Side-chain swaps in a nanobody modelled against a phage gp6-like head-tail connector protein

Target, a phage gp6-like head-tail connector protein from Acinetobacter (possibly one domain of it): MPLTVNDVLEKLKFDVDDDTKTYMEFYLEASTEIVQEHVGVKFDPEKKKHQLAIVLLCEYYIKNPAVDKGLQSNGYYLPESVFAILNHDYKPLAI

Starting nanobody: DVQLQASGGGSVQAGGSLRLSCVASQNISDFFMMGWYRQVPGSQRERVALIFKFGTEYAGSVEGRFTISRDNAKNSIYLQMNNLKPEDSAVYYCRAQTRRRYWGQGTQVTVSS

This is the structural model for those sequences.
């Protein structure tokens, strides 16, 4: 099953109603597009790794709504956890 | 716990204006959404206006007549209600949304013909 707005709200422990769905739909759509752009033709809306990346990216942008305003002029900021999920070769920095 | 205090209700003739205020007990800059809802006895509470960091949304029946606004310094949102109609008569409730929803006490708006 592809990820729904209700799924995202529940995974992030938000109340589920028509108005929180409207709020989250914006972030779900944006985060899905960003993951699609990163993964390209291998994107699969039913793949658990892609779904997890989308949920984590939703939470990241909810917490940091100004990230795409003047922080970087040439691309998206992705949290390291999303990078690690989407890129098999990625090795996070040492603790 | 978030506490919300709504005020500004009252009686007005059709065509008149009112401004509702809602003050939060905590810093609202971190809230995901706030808004105004209204309810007449025997009906479900209905959305009137929502405000979030990147925009606003209005019920179709109030669009163009009502304006929601936000003042983070005062931990408040407002609802400017212009060209009021009798069908706008209701108890108006303020809502705040963190991960949980919080409701204020209602403020009565009565619009007479």
């Amino acid at each position: 099953m592809p990820l729904t707005v209700n799924d995202v709200l529940e995974k992030l422990k938000f109340d589920v109603d028509d108005d929180t769905k409207t709020y989250m739909e914006f972030y779900l759509e944006a985060s899905t597009e960003i993951v699609q752009e990163h993964v390209g033709v291998k994107f699969d809306p039913e793949k658990k790794k892609h779904q997890l990346a989308i949920v984590l990216l939703c939470e990241y942008y909810i917490k940091n709504p100004a990230v795409d305003k003047g922080l970087q002029s040439n691309g998206y900021y992705l949290p390291e956890s999303v990078f690690a999920i989407l890129n098999h070769d990625y090795k996070p920095l040492a603790i | 716990d978030v506490q919300l205090q709504a005020s500004g209700g009252g009686s007005v003739q059709a065509g008149g204006s009112l401004r509702l205020s809602c003050v939060a007990s905590q810093n609202i800059s971190d809230f995901f959404m706030m808004g105004w809802y209204r309810q007449v006895p025997g009906s479900q509470r209905e959305r009137v206006a929502l405000i979030f960091k990147f925009g606003t949304e209005y019920a179709g029946s109030v669009e163009g007549r009502f304006t929601i606004s936000r003042d983070n310094a005062k931990n408040s949102i407002y609802l400017q209600m212009n060209n009021l109609k009798p069908e706008d008569s209701a108890v108006y409730y303020c809502r705040a949304q963190t991960r949980r929803r919080y409701w204020g006490q209602g403020t009565q708006v009565t619009v007479s013909s």

The site comprised an acidic target stretch containing D15, D17 and D19, a helical face bearing Y23, F26 and Y27, and a neighbouring segment from E59 to P65. The nanobody met it with all three CDRs and with framework residues Y37 and R47. Numbering ran sequentially along each chain and followed no antibody scheme. Every structure and binding outcome here was computed, and none was measured. Each candidate was made from, and compared with, the best design so far, called the parent. All swaps were in the binder.

The first candidate carried R to L at position 95 and R to S at position 101, and its predicted affinity worsened sharply. In the parent, these CDR3 arginines formed salt bridges, R95 with target D17 and D19 and R101 with target D15 and D17. The candidate could not be placed reliably, probably because it had lost positive charge opposite the aspartates.

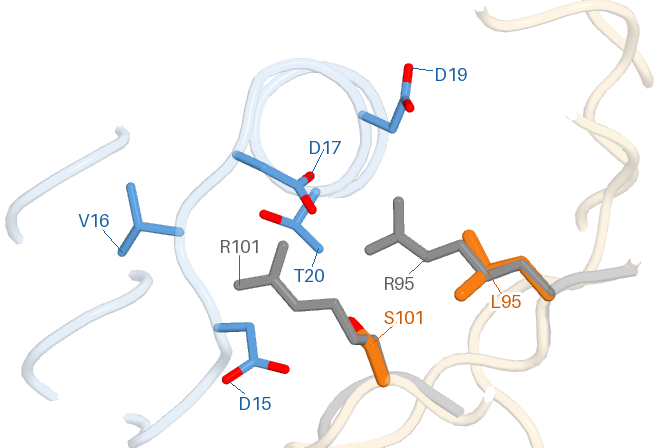
R95L and R101S laid onto the parent's pose near target D15, D17 and D19, with old side chains gray, new ones orange and target residues blue. The close-ups each come from a single predicted structure, whose polar contacts are dashed; the text goes by what most predictions agree on, which may be fewer bonds.

With F to Y at position 54, in CDR2, computed binding was equivalent to the parent's. The phenylalanine lay against target F26 and Y27, and the tyrosine against Y23 and Y27. Either ring apparently suited this aromatic surface, and the parent was retained.

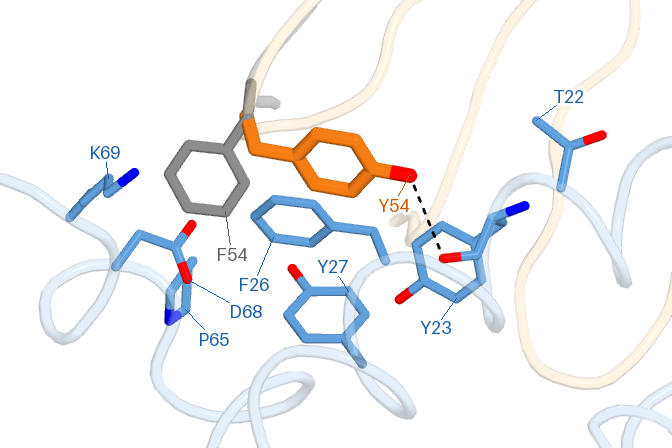
F54Y with target Y23, F26 and Y27.

Pairing R to A at position 99 with R to G at position 101 was modelled as detrimental. Binder R99 had formed a salt bridge with target E59, hydrogen-bonded to the L12 and D15 backbones and rested on F14. Neither small replacement could reach an acidic partner, and no dependable pose emerged.

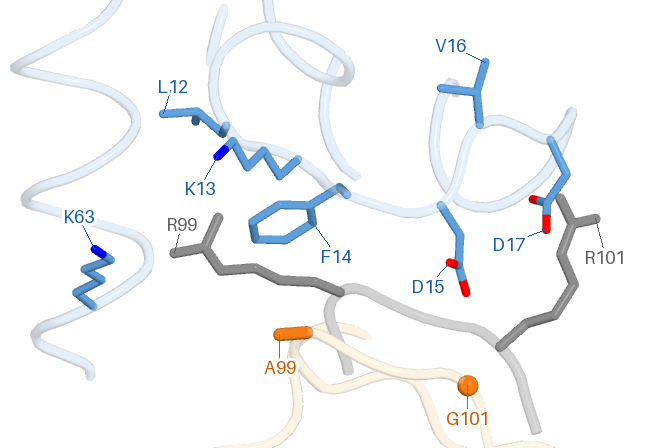
R99A and R101G with target L12, F14, D15 and D17.

According to the prediction, F to M at position 32 with F to Y at position 54 left the binder no better or worse at holding the target. In CDR1, M32 kept the contacts with target F14 and Y23 and exchanged I62 for T20, suggesting that a flexible hydrophobic chain could stand in for the ring. Binder Y54 added packing and a backbone hydrogen bond at target Y23. Neither swap was kept.

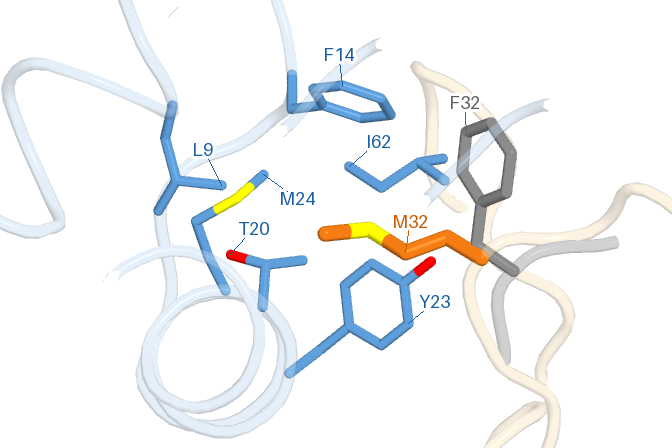
F32M with target F14, T20, Y23 and I62.

Next came R to N at position 95 and R to A at position 100, and predicted affinity fell steeply. The model found no convincing placement. Binder R100 had only grazed target D15, so the likelier cause was at position 95, where a short, neutral amide could not reproduce the salt bridges.

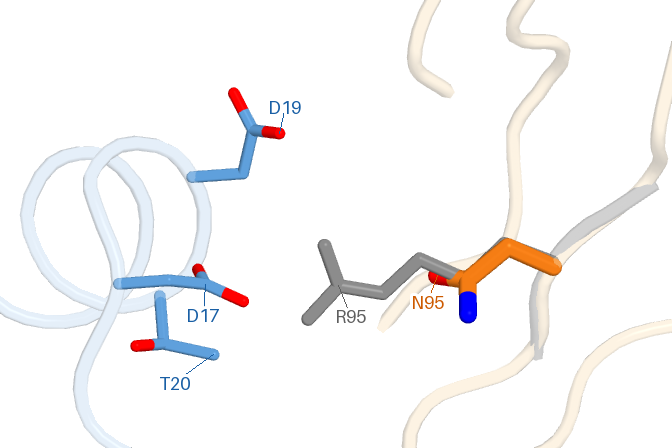
R95N laid onto the parent's pose near target D17, D19 and T20.

A candidate with E to D at position 57 and R to V at position 101 was computed to bind about as well as the parent, which stayed in place. In CDR2, E57 had merely brushed target T22, whereas D57 packed against and hydrogen-bonded to Y23. Binder V101 kept the backbone hydrogen bond to target D15 but lost both salt bridges. Other binder contacts shifted from target D19 toward T20 and Y23, and R95 lost its bridge to D19. Gains and losses may have cancelled, but the charge at position 101 was evidently dispensable in this combination.

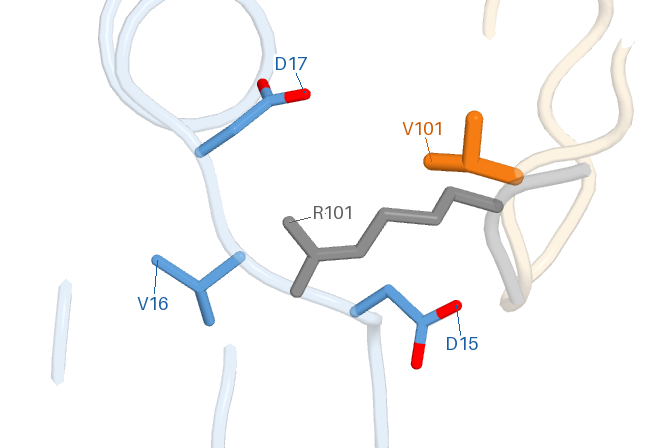
R101V with target D15, V16 and D17.

The variant with R to W at position 99 was judged detrimental in the model and had no trustworthy pose. A rigid, neutral indole could not pair with target E59, and it may have fitted poorly where the slender arginine had reached the L12 backbone.

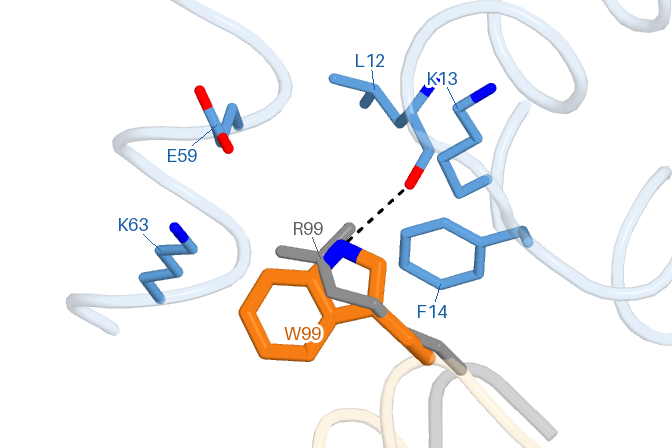
R99W with target L12, F14, E59 and K63.

According to the prediction, M to F at position 33 made the binder much better at holding the target. This CDR1 methionine had packed only against target D19, while the phenylalanine also covered T20 and Y23. Its broad, flat ring probably filled the space against the helix more completely. This candidate became the parent.

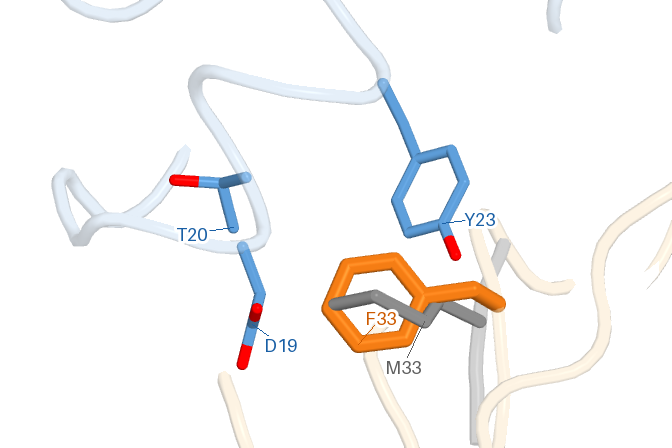
M33F with target D19, T20 and Y23.

F to Y at position 33 followed, and predicted affinity worsened greatly. The tyrosine gained hydrogen bonds to target T20 but no longer packed against Y23. Binder K53 also lost target P65, and binder Q97 lost T20. Accommodating the hydroxyl seemed to displace the ring, at a cost the new bonds did not repay.

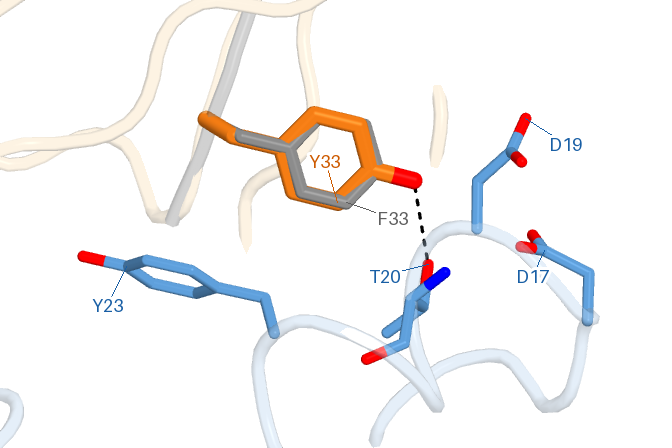
F33Y with target D19, T20 and Y23.

Against the parent, F to W at position 52 with R to K at position 99 was computed to be better. In CDR2, the larger W52 extended the contact from target Y23 to F26 and Y27. Binder K99 preserved the arginine's favourable contacts, including the bridge to target E59, without its close approach to the positively charged target K63. Wider packing and reduced repulsion could each have helped, and both swaps were carried forward.

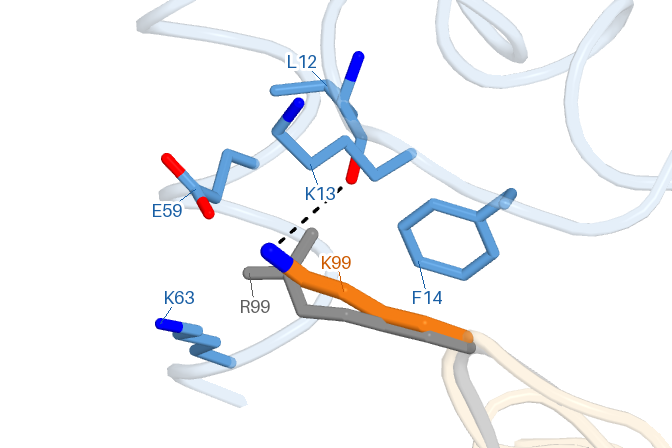
R99K with target L12, F14, E59 and K63.

On this new parent, F to Y at position 54 was modelled as inconsequential. Both rings packed against target F26 and Y27, although binder E57 lost a hydrogen bond it had by then acquired to target Y23. The hydroxyl again offered no evident advantage, and F54 stayed.

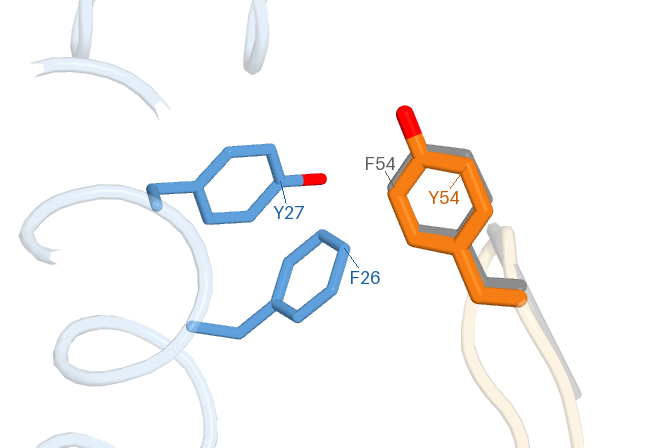
F54Y with target F26 and Y27.

According to the prediction, K to Q at position 53 with E to D at position 57 improved the binder's hold. Like the lysine, Q53 in CDR2 touched target P65 and hydrogen-bonded to the Y61 backbone, but it added packing and a hydrogen bond at Y27. Its amide, both a donor and an acceptor, plausibly suited these two partners. Binder D57 added packing to the hydrogen bond with target Y23, and binder D30 came against target K63. The pair entered the parent together, their separate contributions unresolved.

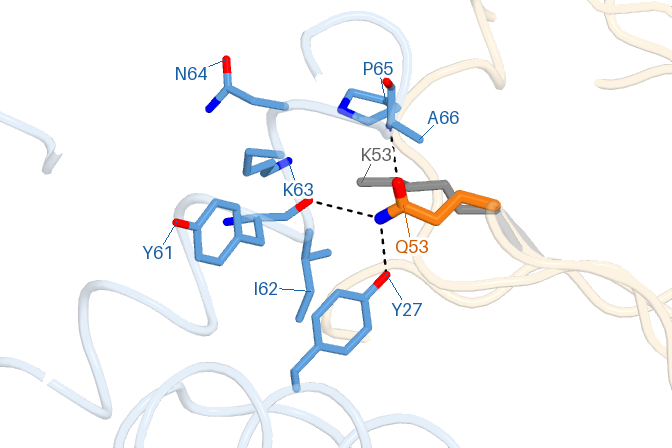
K53Q with target Y27, Y61 and P65.

K to L at position 99 was combined with R to H at position 100, and predicted affinity worsened. The leucine kept the packing on target F14 and the backbone pairing with D15, but lost the bonds to L12 and E59. Binder H100, like the arginine, was only marginally in contact, so the missing charged tip at position 99 was the more likely explanation.

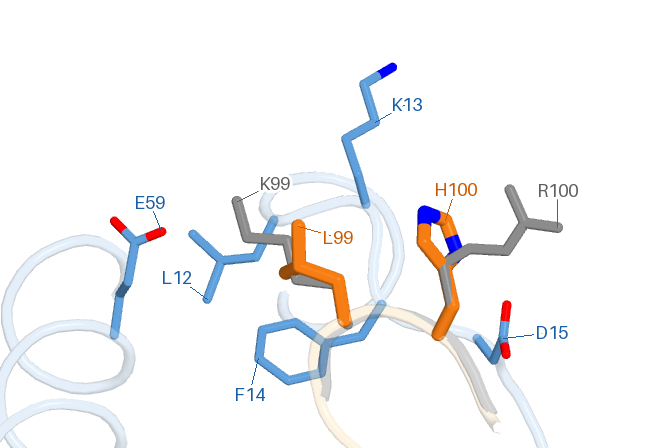
K99L and R100H with target L12, K13, F14, D15 and E59.

With R to Y at position 95, computed binding was far worse than the parent's, and the pose was uncertain. Made alone, this swap showed that the model depended on the arginine itself. A bulky, neutral ring was apparently no substitute for a cation beside target D17 and D19.

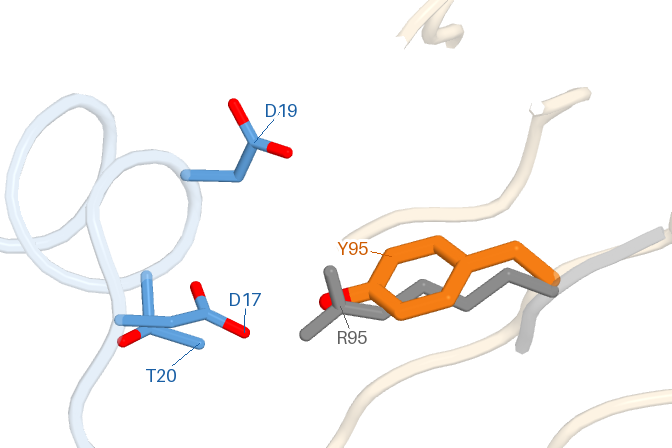
R95Y laid onto the parent's pose near target D17, D19 and T20.

The variant with R to I at position 95 and R to Y at position 101 was predicted to be strongly detrimental. Both swaps removed charges that had faced target D15, D17 and D19, and no reliable complex was obtained. The change at position 95 might have sufficed, so little could be concluded about Y101.

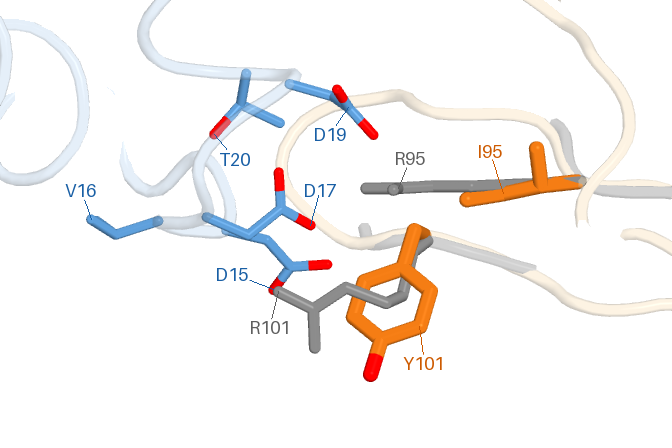
R95I and R101Y laid onto the parent's pose near target D15, D17 and D19.

According to the prediction, Q to E at position 53 with R to I at position 101 greatly weakened the binder's hold. E53 kept only the contact with target P65, losing Y27 and Y61; a carboxylate cannot donate a hydrogen bond to a backbone carbonyl. Binder I101 stayed against target D15 but formed no salt bridges. New hydrogen bonds from binder R95 and Q97 did not compensate. The earlier tolerance of V101 pointed toward position 53, without isolating it.

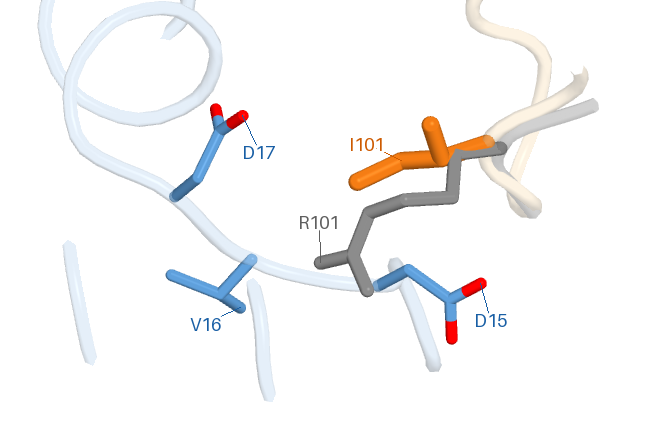
R101I with target D15, V16 and D17.

Another candidate carried D to G at position 57 and R to K at position 101, and predicted affinity dropped sharply. Glycine gave up the hydrogen bond and packing at target Y23, while K101 bridged to D17 but not D15. Binder F32 also lost target T20 and M24, and binder D30 lost K63. With the charge at position 101 conserved, removing the side chain at position 57 was a plausible cause, though an unconfirmed one.

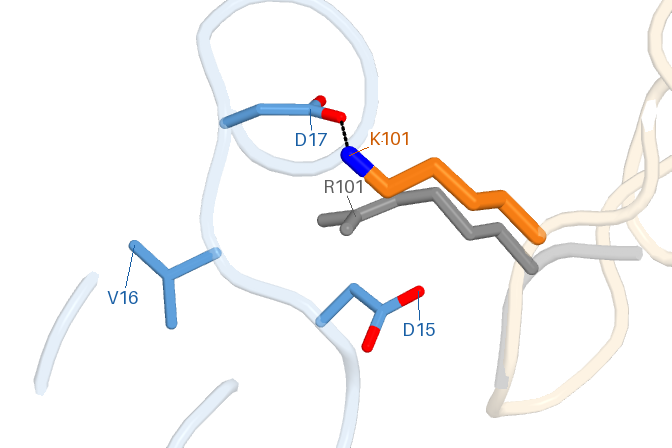
R101K with target D15, V16 and D17.

Relative to the parent, F to E at position 32 with F to N at position 33 was computed to be far worse. The two rings had together covered target F14, D19, T20, Y23, M24, Y27 and I62. The candidate had no credible pose, probably because smaller polar groups matched this largely hydrophobic patch poorly and E32 added negative charge near an acidic site.

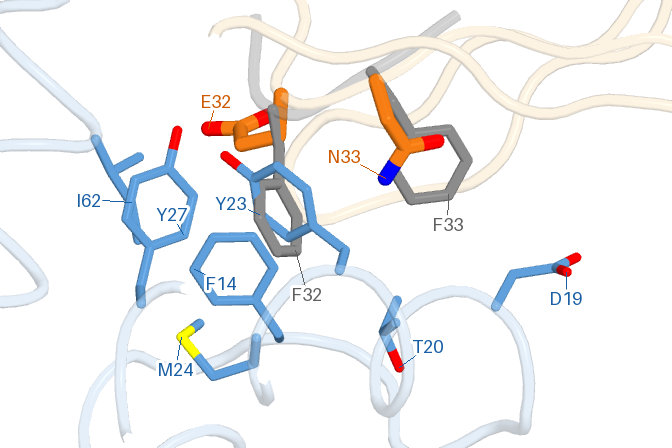
F32E and F33N with target F14, T20, Y23, M24, Y27 and I62.

The variant with L to W at position 50 and Q to N at position 53 was modelled as detrimental. In CDR2, W50 kept target Y23 but traded D19 for T22. N53, one carbon shorter than glutamine, touched P65 but no longer reached Y27 or Y61. Binder F32 and D30 also lost contacts. Excess bulk, insufficient reach or both could have been responsible.

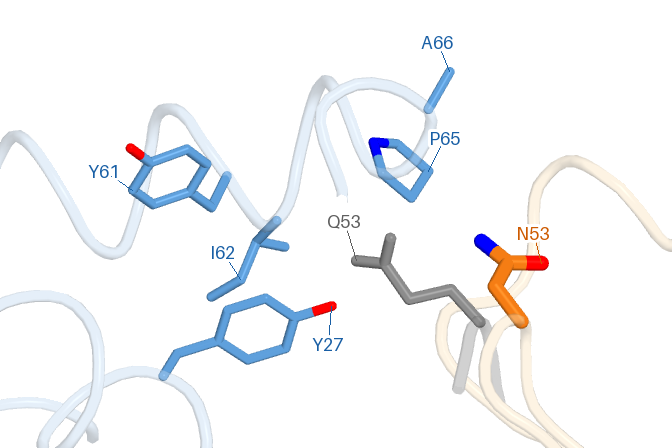
Q53N with target Y27, Y61 and P65.

The best design overall carried M to F at position 33, F to W at position 52, K to Q at position 53, E to D at position 57 and R to K at position 99. It was predicted to bind far better than the starting nanobody, through a confidently modelled interface.

Final nanobody: DVQLQASGGGSVQAGGSLRLSCVASQNISDFFFMGWYRQVPGSQRERVALIWQFGTDYAGSVEGRFTISRDNAKNSIYLQMNNLKPEDSAVYYCRAQTKRRYWGQGTQVTVSS

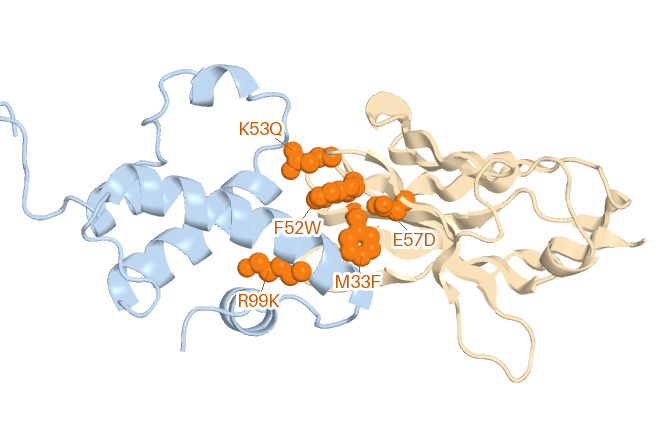
The whole final complex, with the target pale blue, the binder pale orange and side chains that differ from the start as orange spheres.

The predictions favoured a binder that met the target's acidic residues with positive charge. Arginine at position 95, facing target D17 and D19, was central, since every candidate lacking it fared far worse. Position 99 favoured a long cation reaching target E59, with lysine avoiding the close approach to K63. Binder R101 bridged to target D15 and D17 but was replaceable in one combination, while binder Y37 and R47 engaged target D19 and were never varied.

Around target Y23, F26 and Y27, the predictions favoured hydrophobic packing: phenylalanine or methionine at binder position 32, phenylalanine at 33, tryptophan at 52 and either phenylalanine or tyrosine at 54. Glutamine at 53 and aspartate at 57 supplied hydrogen bonds alongside, although support for these and for W52 came only from paired swaps. The clearest things to avoid were neutral residues at 95 or 99 and tyrosine at 33. Paired swaps also argued against small polar residues at 32 and 33, glutamate or asparagine at 53, glycine at 57 and tryptophan at 50.